Substitutions in a nanobody against ribosomal protein bL9

A glutamate on a β-strand, flanked in sequence by a valine and a leucine, is the landmark of this site on large ribosomal subunit protein bL9. The site also takes in a helix, whose polar residues give way to alanines and a glycine, and a loop near the N-terminus. Every effect on binding described here is a computed prediction, as is every structure, and nothing is measured.

Target sequence: MDVILLERINKLGQMGETVKVRDGYARNFLLPQGKALRANAANKTRFETERATLEARNLERKSEAQTVAEALAGKSFIVVRSAGETGQLYGSVAARDVVEILGAEGFNIGRNQVELNTPIKTIGLHNVTLHLHAEVELQVELNVARSAEEAERQSKGESLTSADAIYGVDEDALRPEDFFDPEADGNEDDE

Starting nanobody (VHH): QVQLVESGGGLVQAGGSLRLSCGASGTDFIIIAMGWYRQASGKQRELVASITSDGSTKYADSVKGRFTISRDNAKNTVYLQMNSLKPEDTAVYYCKADLRLRNVEIKYWGQGTQVTVSS

Predicted starting complex, target first:
């Protein structure tokens, strides 16, 4: 089935693009949720009539995301969890926990907006990426510690595992002065 | 509010060239880095090229020697010169900018521009 997208959809296409999709996906997800229209001349005309409104709505949502990003500025979220002497958590911090932590601070972030591929399993300072809008993302810091006192010490740069101070890789040599996510293979080439 | 505006995409024959541009508009930001990612249908988004505020560049191995990233600081604009284009370069190309806005580093993405290389 060919459909006209009413918004950008990852792995499908851009707003206004006509894409071919499985009939079931269109009929059970895209069309009922108002994310697409069936591709025909009338709906192409309808999309062009509504384009300015759809673009304005996207800009409004983007502006709201920027406001949320500014409100998150400089915040570090303390997370108290049980851990062993080596810093291994007895549990983990998963995406749903991040949603709850942010919610307790007044930030209503959906679970699908949290990028956390692997649950956090150690104490320390951890960065979590929030997708506040398709065009806006922000990293927030989670300070995972065994106590609030430990969290304060970690915020001052103190290592709380017995091995880090003697044998640690120089983490400062890998500073995020890099301009892009190191998930690509390029970061090590800059050294 | 910050916007990234991409241009220069389109259809081109293999062996041809295209020049993409991406301008960052808005107020009260400092550019940390800008660059280009691409996403082919059914694939993950990948880094193509990036440039920092100090002029350091990086390229994906698949484009080294064919693509050149550059910038115009006065216009807050980054360019990607794509030469010797191959059908496998067909993708949506996204501009990405790492900006400092009111002491917060925020990553912005453009809406993307389609590049299609025909054989």
């Amino acid at each position: 089935m060919d459909v006209i997208l009413l918004e950008r959809i990852n792995k499908l296409g851009q707003m206004g693009e006509t894409v071919k999709v499985r009939d079931g996906y269109a009929r059970n997800f895209l069309l009922p949720q108002g994310k697409a229209l069936r591709a025909n001349a009338a709906n192409k005309t309808r999309f062009e009539t509504e384009r300015a409104t759809l673009e304005a709505r996207n800009l409004e949502r983007k502006s709201e995301a920027q406001t949320v990003a500014e409100a998150l500025a400089g915040k570090s979220f303390i997370v108290v969890r049980s851990a062993g002497e080596t810093g291994q958590l007895y549990g983990s911090v998963a995406a749903r926990d991040v949603v709850e932590i942010l919610g307790a601070e007044g930030f209503n972030i959906g679970r699908n907006q949290v990028e956390l591929n692997t649950p956090i399993k150690t104490i320390g300072l951890h960065n979590v990426t929030l997708h506040l809008h398709a065009e806006v993302e922000l990293q927030v810091e989670l300070n995972v510690a065994r106590s609030a006192e430990e969290a304060e010490r970690q915020s001052k740069g103190e290592s709380l595992t017995s091995a880090d101070a003697i044998y640690g890789v120089d983490e400062d040599a890998l500073r995020p002065e890099d301009f892009f996510d190191p998930e690509a293979d390029g970061n090590e080439d800059d050294e | 509010q910050v916007q990234l505006v991409e241009s220069g995409g389109g259809l081109v024959q293999a062996g041809g060239s295209l020049r993409l541009s991406c301008g960052a508009s808005g107020t009260d930001f400092i550019i940390i880095a800008m660059g280009w990612y691409r996403q082919a249908s059914g694939k993950q988004r990948e880094l193509v090229a990036s440039i920092t505020s100090d002029g350091s560049t990086k390229y994906a191995d698949s484009v080294k020697g064919r693509f050149t990233i550059s910038r115009d600081n006065a216009k807050n604009t980054v360019y990607l010169q794509m030469n010797s284009l191959k059908p496998e370069d067909t993708a949506v190309y996204y501009c990405k900018a790492d900006l400092r806005l009111r002491n917060v580093e925020i990553k912005y993405w453009g809406q993307g521009t389609q590049v299609t290389v025909s054989s």

Residues are numbered sequentially along each chain, without an antibody numbering scheme, and the target glutamate is Glu137. Each mutant is made from and compared with the parent sequence, meaning the best design so far. The starting nanobody has no reliably modelled position on the target.

M34V, in the binder's CDR1, ranks lower than the parent sequence. A flexible methionine becomes a shorter, branched valine, but neither design docks convincingly, so there are no contacts to explain the drop.

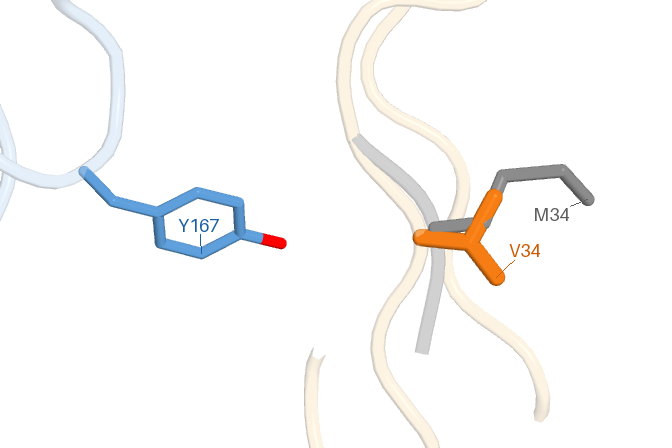
M34V near target Tyr167, with the old binder laid onto the new pose, the old side chain in gray, the new one in orange and the target residue in blue. Only one of the repeated predictions is pictured each time, with dashes for its possible hydrogen bonds; the discussion ignores those that don't recur across predictions.

The predicted effect of A33P, S50T and R102Q together is negative. The substitutions fall one in each CDR, and the nanobody's placement remains uncertain. The loss cannot be assigned to any one of them.

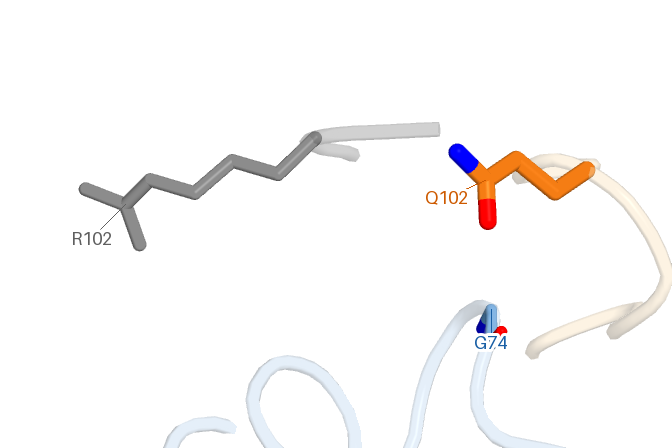
R102Q with target Gly74, the old binder superposed on the new pose.

A mutant carrying A33R and Y108S scores below the parent sequence. It adds a positive charge to CDR1 and takes an aromatic ring from CDR3, without yielding an interface firm enough to interpret.

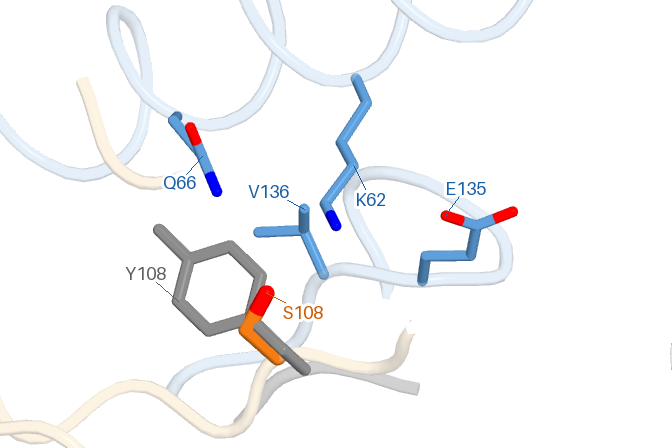
Y108S with target Lys62, Gln66, Glu135 and Val136.

K96T, D98I and I106K, all in CDR3, are expected to reduce affinity. Charged and hydrophobic side chains are redistributed along the loop, but the binding mode stays unresolved and the cause is unclear.

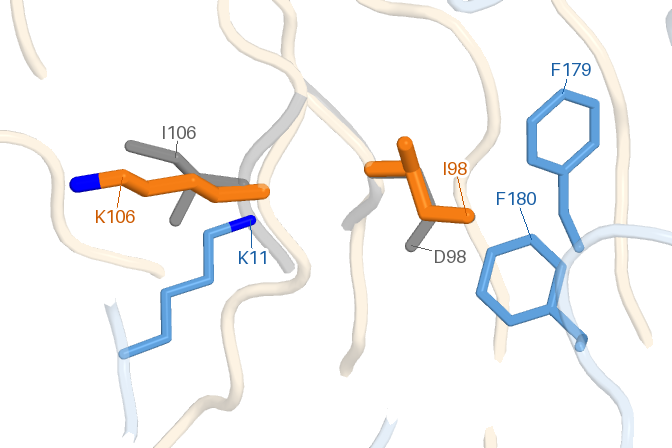
I106K and D98I with target Lys11, Phe179 and Phe180, the old binder laid onto the new pose.

R100K on its own ranks lower. This CDR3 substitution keeps the positive charge while trading a guanidinium group for an amine, and no dependable model shows why that matters. The starting design remains the parent sequence.

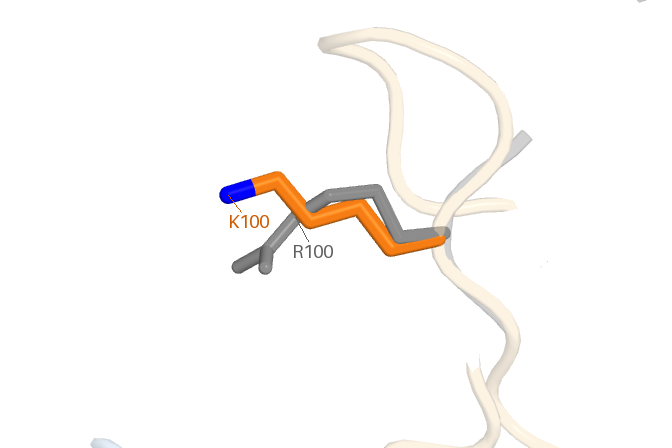
R100K, with the old binder superposed on the new pose and no target residue close enough to draw.

S56G, V104A and K107I together are predicted to boost binding greatly. The nanobody now has a well-defined position. In CDR3, Ala104 rests against Ala73 of the target helix, while Ile107 lies against target Glu137 and hydrogen bonds with it, backbone to backbone. Gly56, in CDR2, makes no lasting contact.

A smaller side chain at binder position 104 may let the loop approach the helix, and β-branched isoleucine favors the extended backbone needed for strand pairing. Both ideas are inferences, since the substitutions arrive together. All three are carried forward.

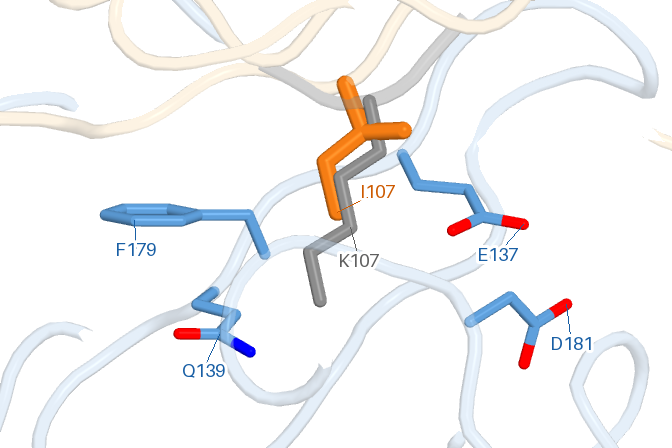
K107I with target Glu137, Gln139, Phe179 and Asp181.

With D98F and E105Y, the mutant scores far below the new parent sequence. Beforehand, binder Asp98 has no regular partner and Glu105 only grazes target Glu137, Leu138 and Gln139. Afterwards, the nanobody can no longer be placed reliably. Two aromatic rings in place of two acids may crowd the strand or reshape CDR3, though either substitution could be responsible.

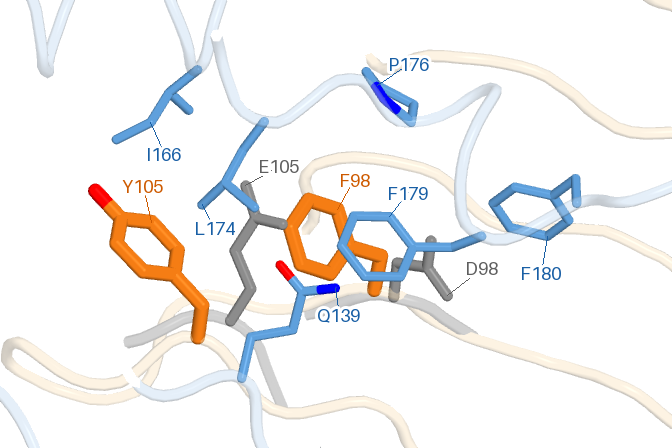
E105Y and D98F with target residues including Gln139, Ile166, Phe179 and Phe180.

A33Y in CDR1 and T52M in CDR2 leave predicted binding about the same. Neither original residue holds a contact. The nanobody shifts, its Tyr33 brushes target Phe179, and its Met52 finds no partner. The added bulk appears to bury little surface, and neither substitution is kept.

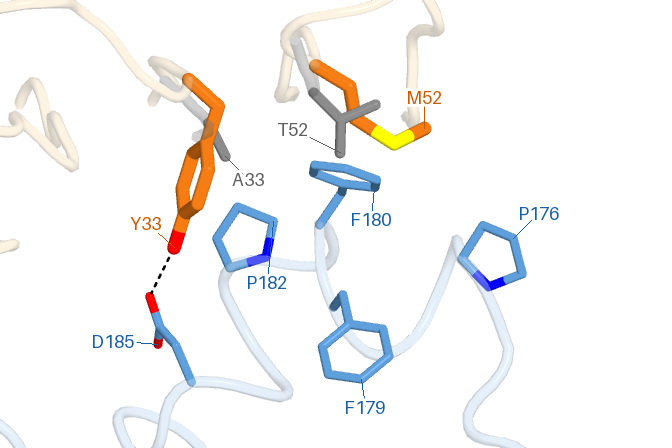
A33Y and T52M with target Pro176, Phe179, Phe180, Pro182 and Asp185.

I107L ranks roughly level with the parent sequence. Leucine preserves both the backbone hydrogen bond and the packing with target Glu137, which suggests that β-branching is not essential here. As the binder moves, its Gln1 gains a hydrogen bond to the backbone of target Leu59 and contact with Lys62, while its Ala104 and Tyr108 lose their packing against target Ala73 and Gln66, respectively. These changes may cancel out. Ile107 stays.

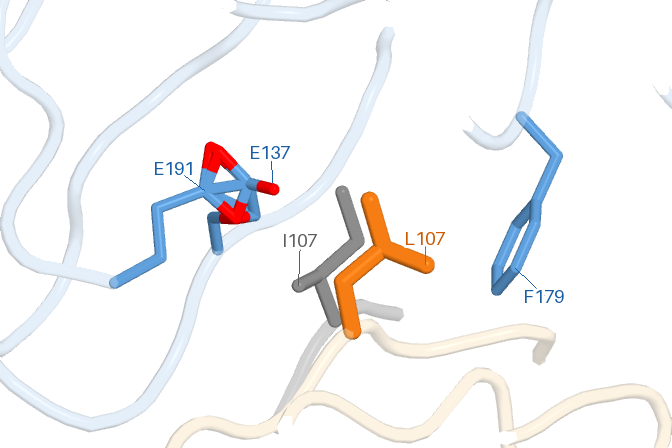
I107L with target Glu137, Phe179 and Glu191.

R100K, now made in the current parent sequence, has a positive predicted effect. Neither arginine nor lysine at this CDR3 position keeps a contact with the target, so the interface does not explain the gain. The same substitution ranks lower in the starting design, which shows that its effect depends on the surrounding sequence. Lys100 is carried forward.

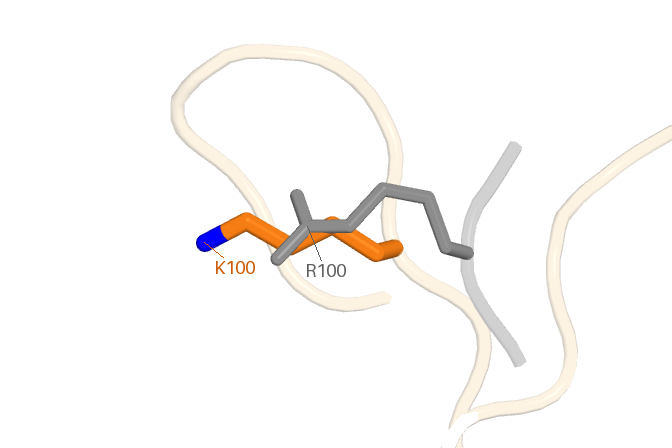
R100K, with no target residue near enough to be shown.

R102H and E105K, both in CDR3, are expected to enhance affinity. Binder Arg102 only skims target Ala73 and Gly74, whereas His102 settles against both. Binder Glu105 has a backbone hydrogen bond with target Gln139 in this parent sequence, and Lys105 keeps it while adding packing against the same residue. Elsewhere, binder Gln1 gains contact with target Gln66, and binder Tyr94 loses its hydrogen bond to target Gln14.

A compact ring plausibly suits the shallow surface that alanine and glycine leave, and lysine may be more welcome than glutamate beside a target strand bearing Glu137 and Glu141. The two contributions are not separated, and both substitutions enter the parent sequence.

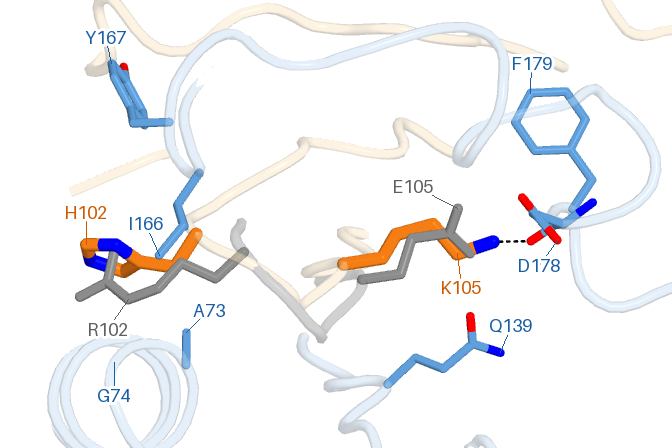
E105K and R102H with target residues including Ala73, Gly74 and Gln139, the old binder laid onto the new pose.

The combination of I30S, S53I and D98E has an essentially neutral predicted effect. These positions, one per CDR, hold no persistent contact before or after. The complex rearranges, restoring the bond from binder Tyr94 to target Gln14 and losing the contact of binder Gln1 with target Gln66. The mutant is set aside.

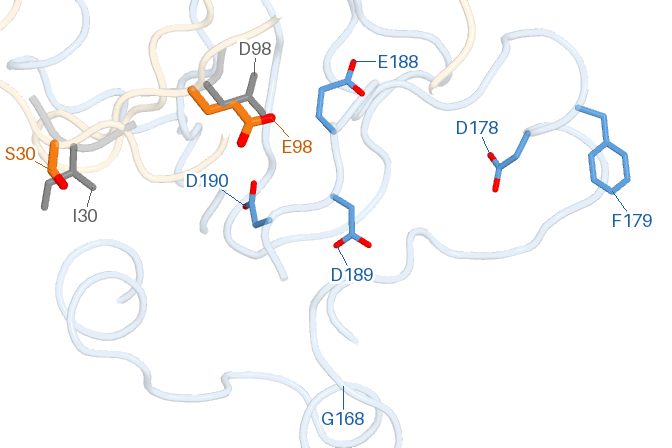
D98E and I30S with target residues including Asp178, Phe179, Glu188 and Asp189.

T52S, D54G and N103R score about even with the parent sequence. In CDR3, Asn103 lightly touches target Ala73 and Glu141, and its replacement Arg103 forms a salt bridge with Glu141. The two CDR2 positions, previously without partners, now just reach target Glu171. The binder also shifts, and its Tyr94 regains the bond to target Gln14. The salt bridge may only repay the cost of taking its charges out of water, or the other substitutions may mask a benefit. None is retained.

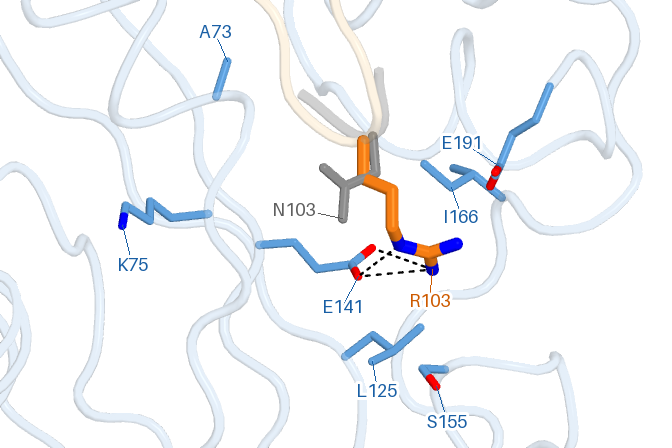
N103R with target residues including Ala73, Lys75 and Glu141.

I106K is predicted to diminish binding sharply. In the parent sequence, CDR3 residue Ile106 sits against Ala69 of the target helix, and its neighbors on either side hydrogen bond to the target strand. With lysine, the defined binding mode disappears. Because this substitution is made alone, the loss belongs to position 106, probably because a charged amine is poorly accommodated in a nonpolar contact. Isoleucine stays.

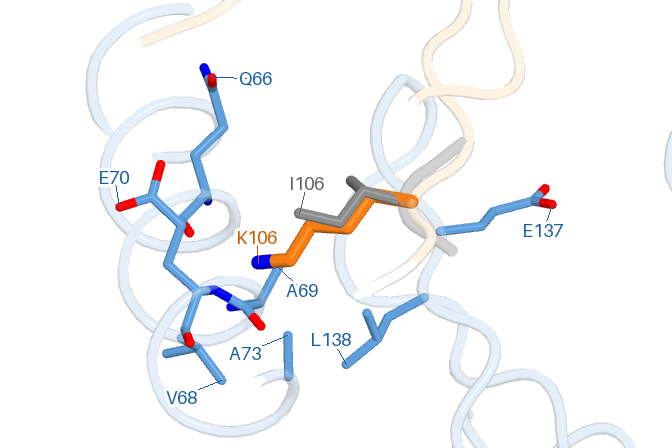
I106K with target residues including Val68, Ala69, Ala73 and Leu138, the mutant laid onto the earlier design's pose.

Pairing T52S with D98E changes the ranking very little. Binder position 52 remains without a partner, while Glu98 makes a hydrogen bond to the backbone of target Phe180 that the shorter Asp98 lacks. The binder moves, and its Gln1 loses contact with target Gln66. Phe180 lies in the target's acidic C-terminal stretch, which may be too mobile to reward a new bond. The parent sequence is unchanged.

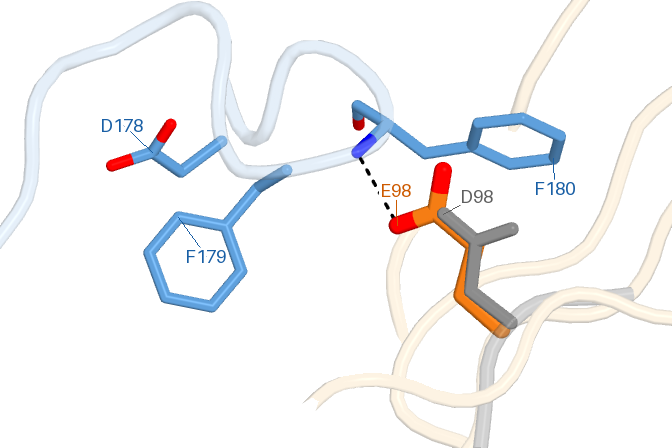
D98E with target Asp178, Phe179 and Phe180.

D54G alone is expected to leave affinity much as it is. Although the nanobody repositions, neither aspartate nor glycine at this CDR2 site engages the target consistently. The charge seems to matter little, and Asp54 remains.

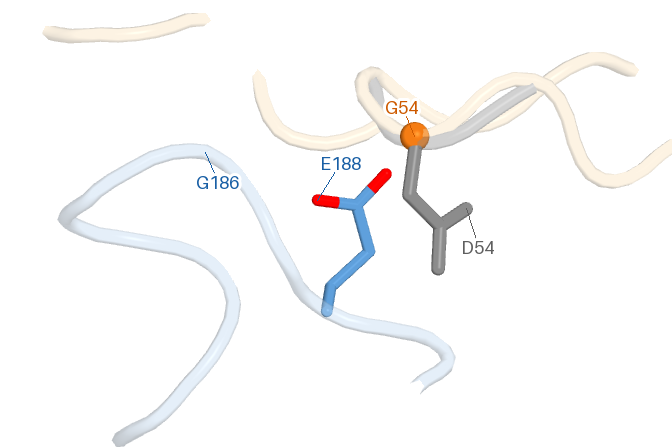
D54G with target Gly186 and Glu188, the old binder superposed on the new pose.

S50D, T52N and Y59I, all in CDR2, rank about on a par with the parent sequence. None of the old or new side chains maintains a target contact. A shift lets binder Gln1 hydrogen bond to target Ser63, with no net predicted benefit, and the substitutions are dropped.

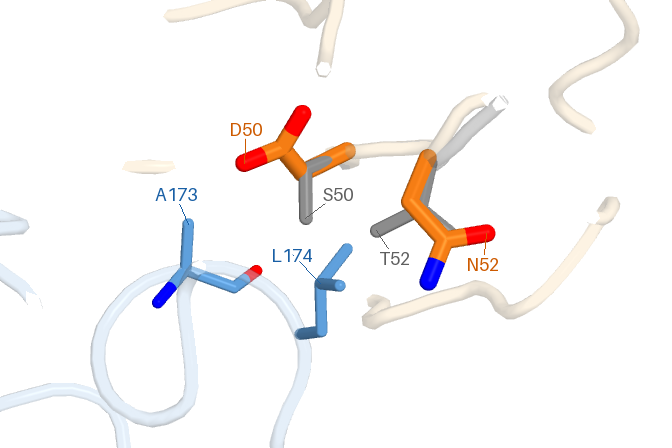
T52N and S50D with target Ala173 and Leu174, the old binder laid onto the new pose.

The best design overall carries S56G, R100K, R102H, V104A, E105K and K107I. It ranks far higher than the starting nanobody, and its interface is predicted with confidence.

Final sequence: QVQLVESGGGLVQAGGSLRLSCGASGTDFIIIAMGWYRQASGKQRELVASITSDGGTKYADSVKGRFTISRDNAKNTVYLQMNSLKPEDTAVYYCKADLKLHNAKIIYWGQGTQVTVSS

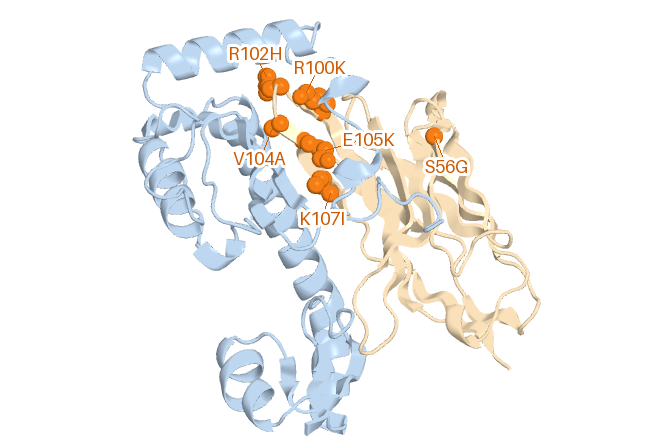
The whole final complex, with the target in pale blue, the binder in pale orange and the side chains that differ from the start as orange spheres.

The predictions favor a binder that runs an extended segment alongside the target strand. Binder Lys105, Ile107 and framework Trp109 make backbone hydrogen bonds with target Gln139, Glu137 and Glu135, respectively, and each also packs against its partner. Trp109 adds packing and a hydrogen bond to Glu137. Position 107 accepts either isoleucine or leucine, and lysine at 105 is favored in combination with histidine at 102.

Against the target helix, the models favor nonpolar or compact side chains. Binder Ile106 on target Ala69 has the most direct support. Binder Leu101, His102 and a small Ala104 gather around target Ala73, and binder Tyr108 spans target Gln66 and Val136. Framework contacts complete the rim, with the binder's first two residues at the helix and its Tyr94 and Gln111 at target Arg8 and Gln14. These are untested, as is the possible repulsion between binder Arg45 and target Arg8.

The predictions argue against lysine at binder position 106 and against the aromatic pair at 98 and 105. Lysine at 100 helps only in the docked background, for reasons the contacts do not reveal. Once CDR3 is in place, the mutants that alter CDR1 or CDR2, including those that add a peripheral salt bridge or reach the target's tail, bring no clear predicted gain.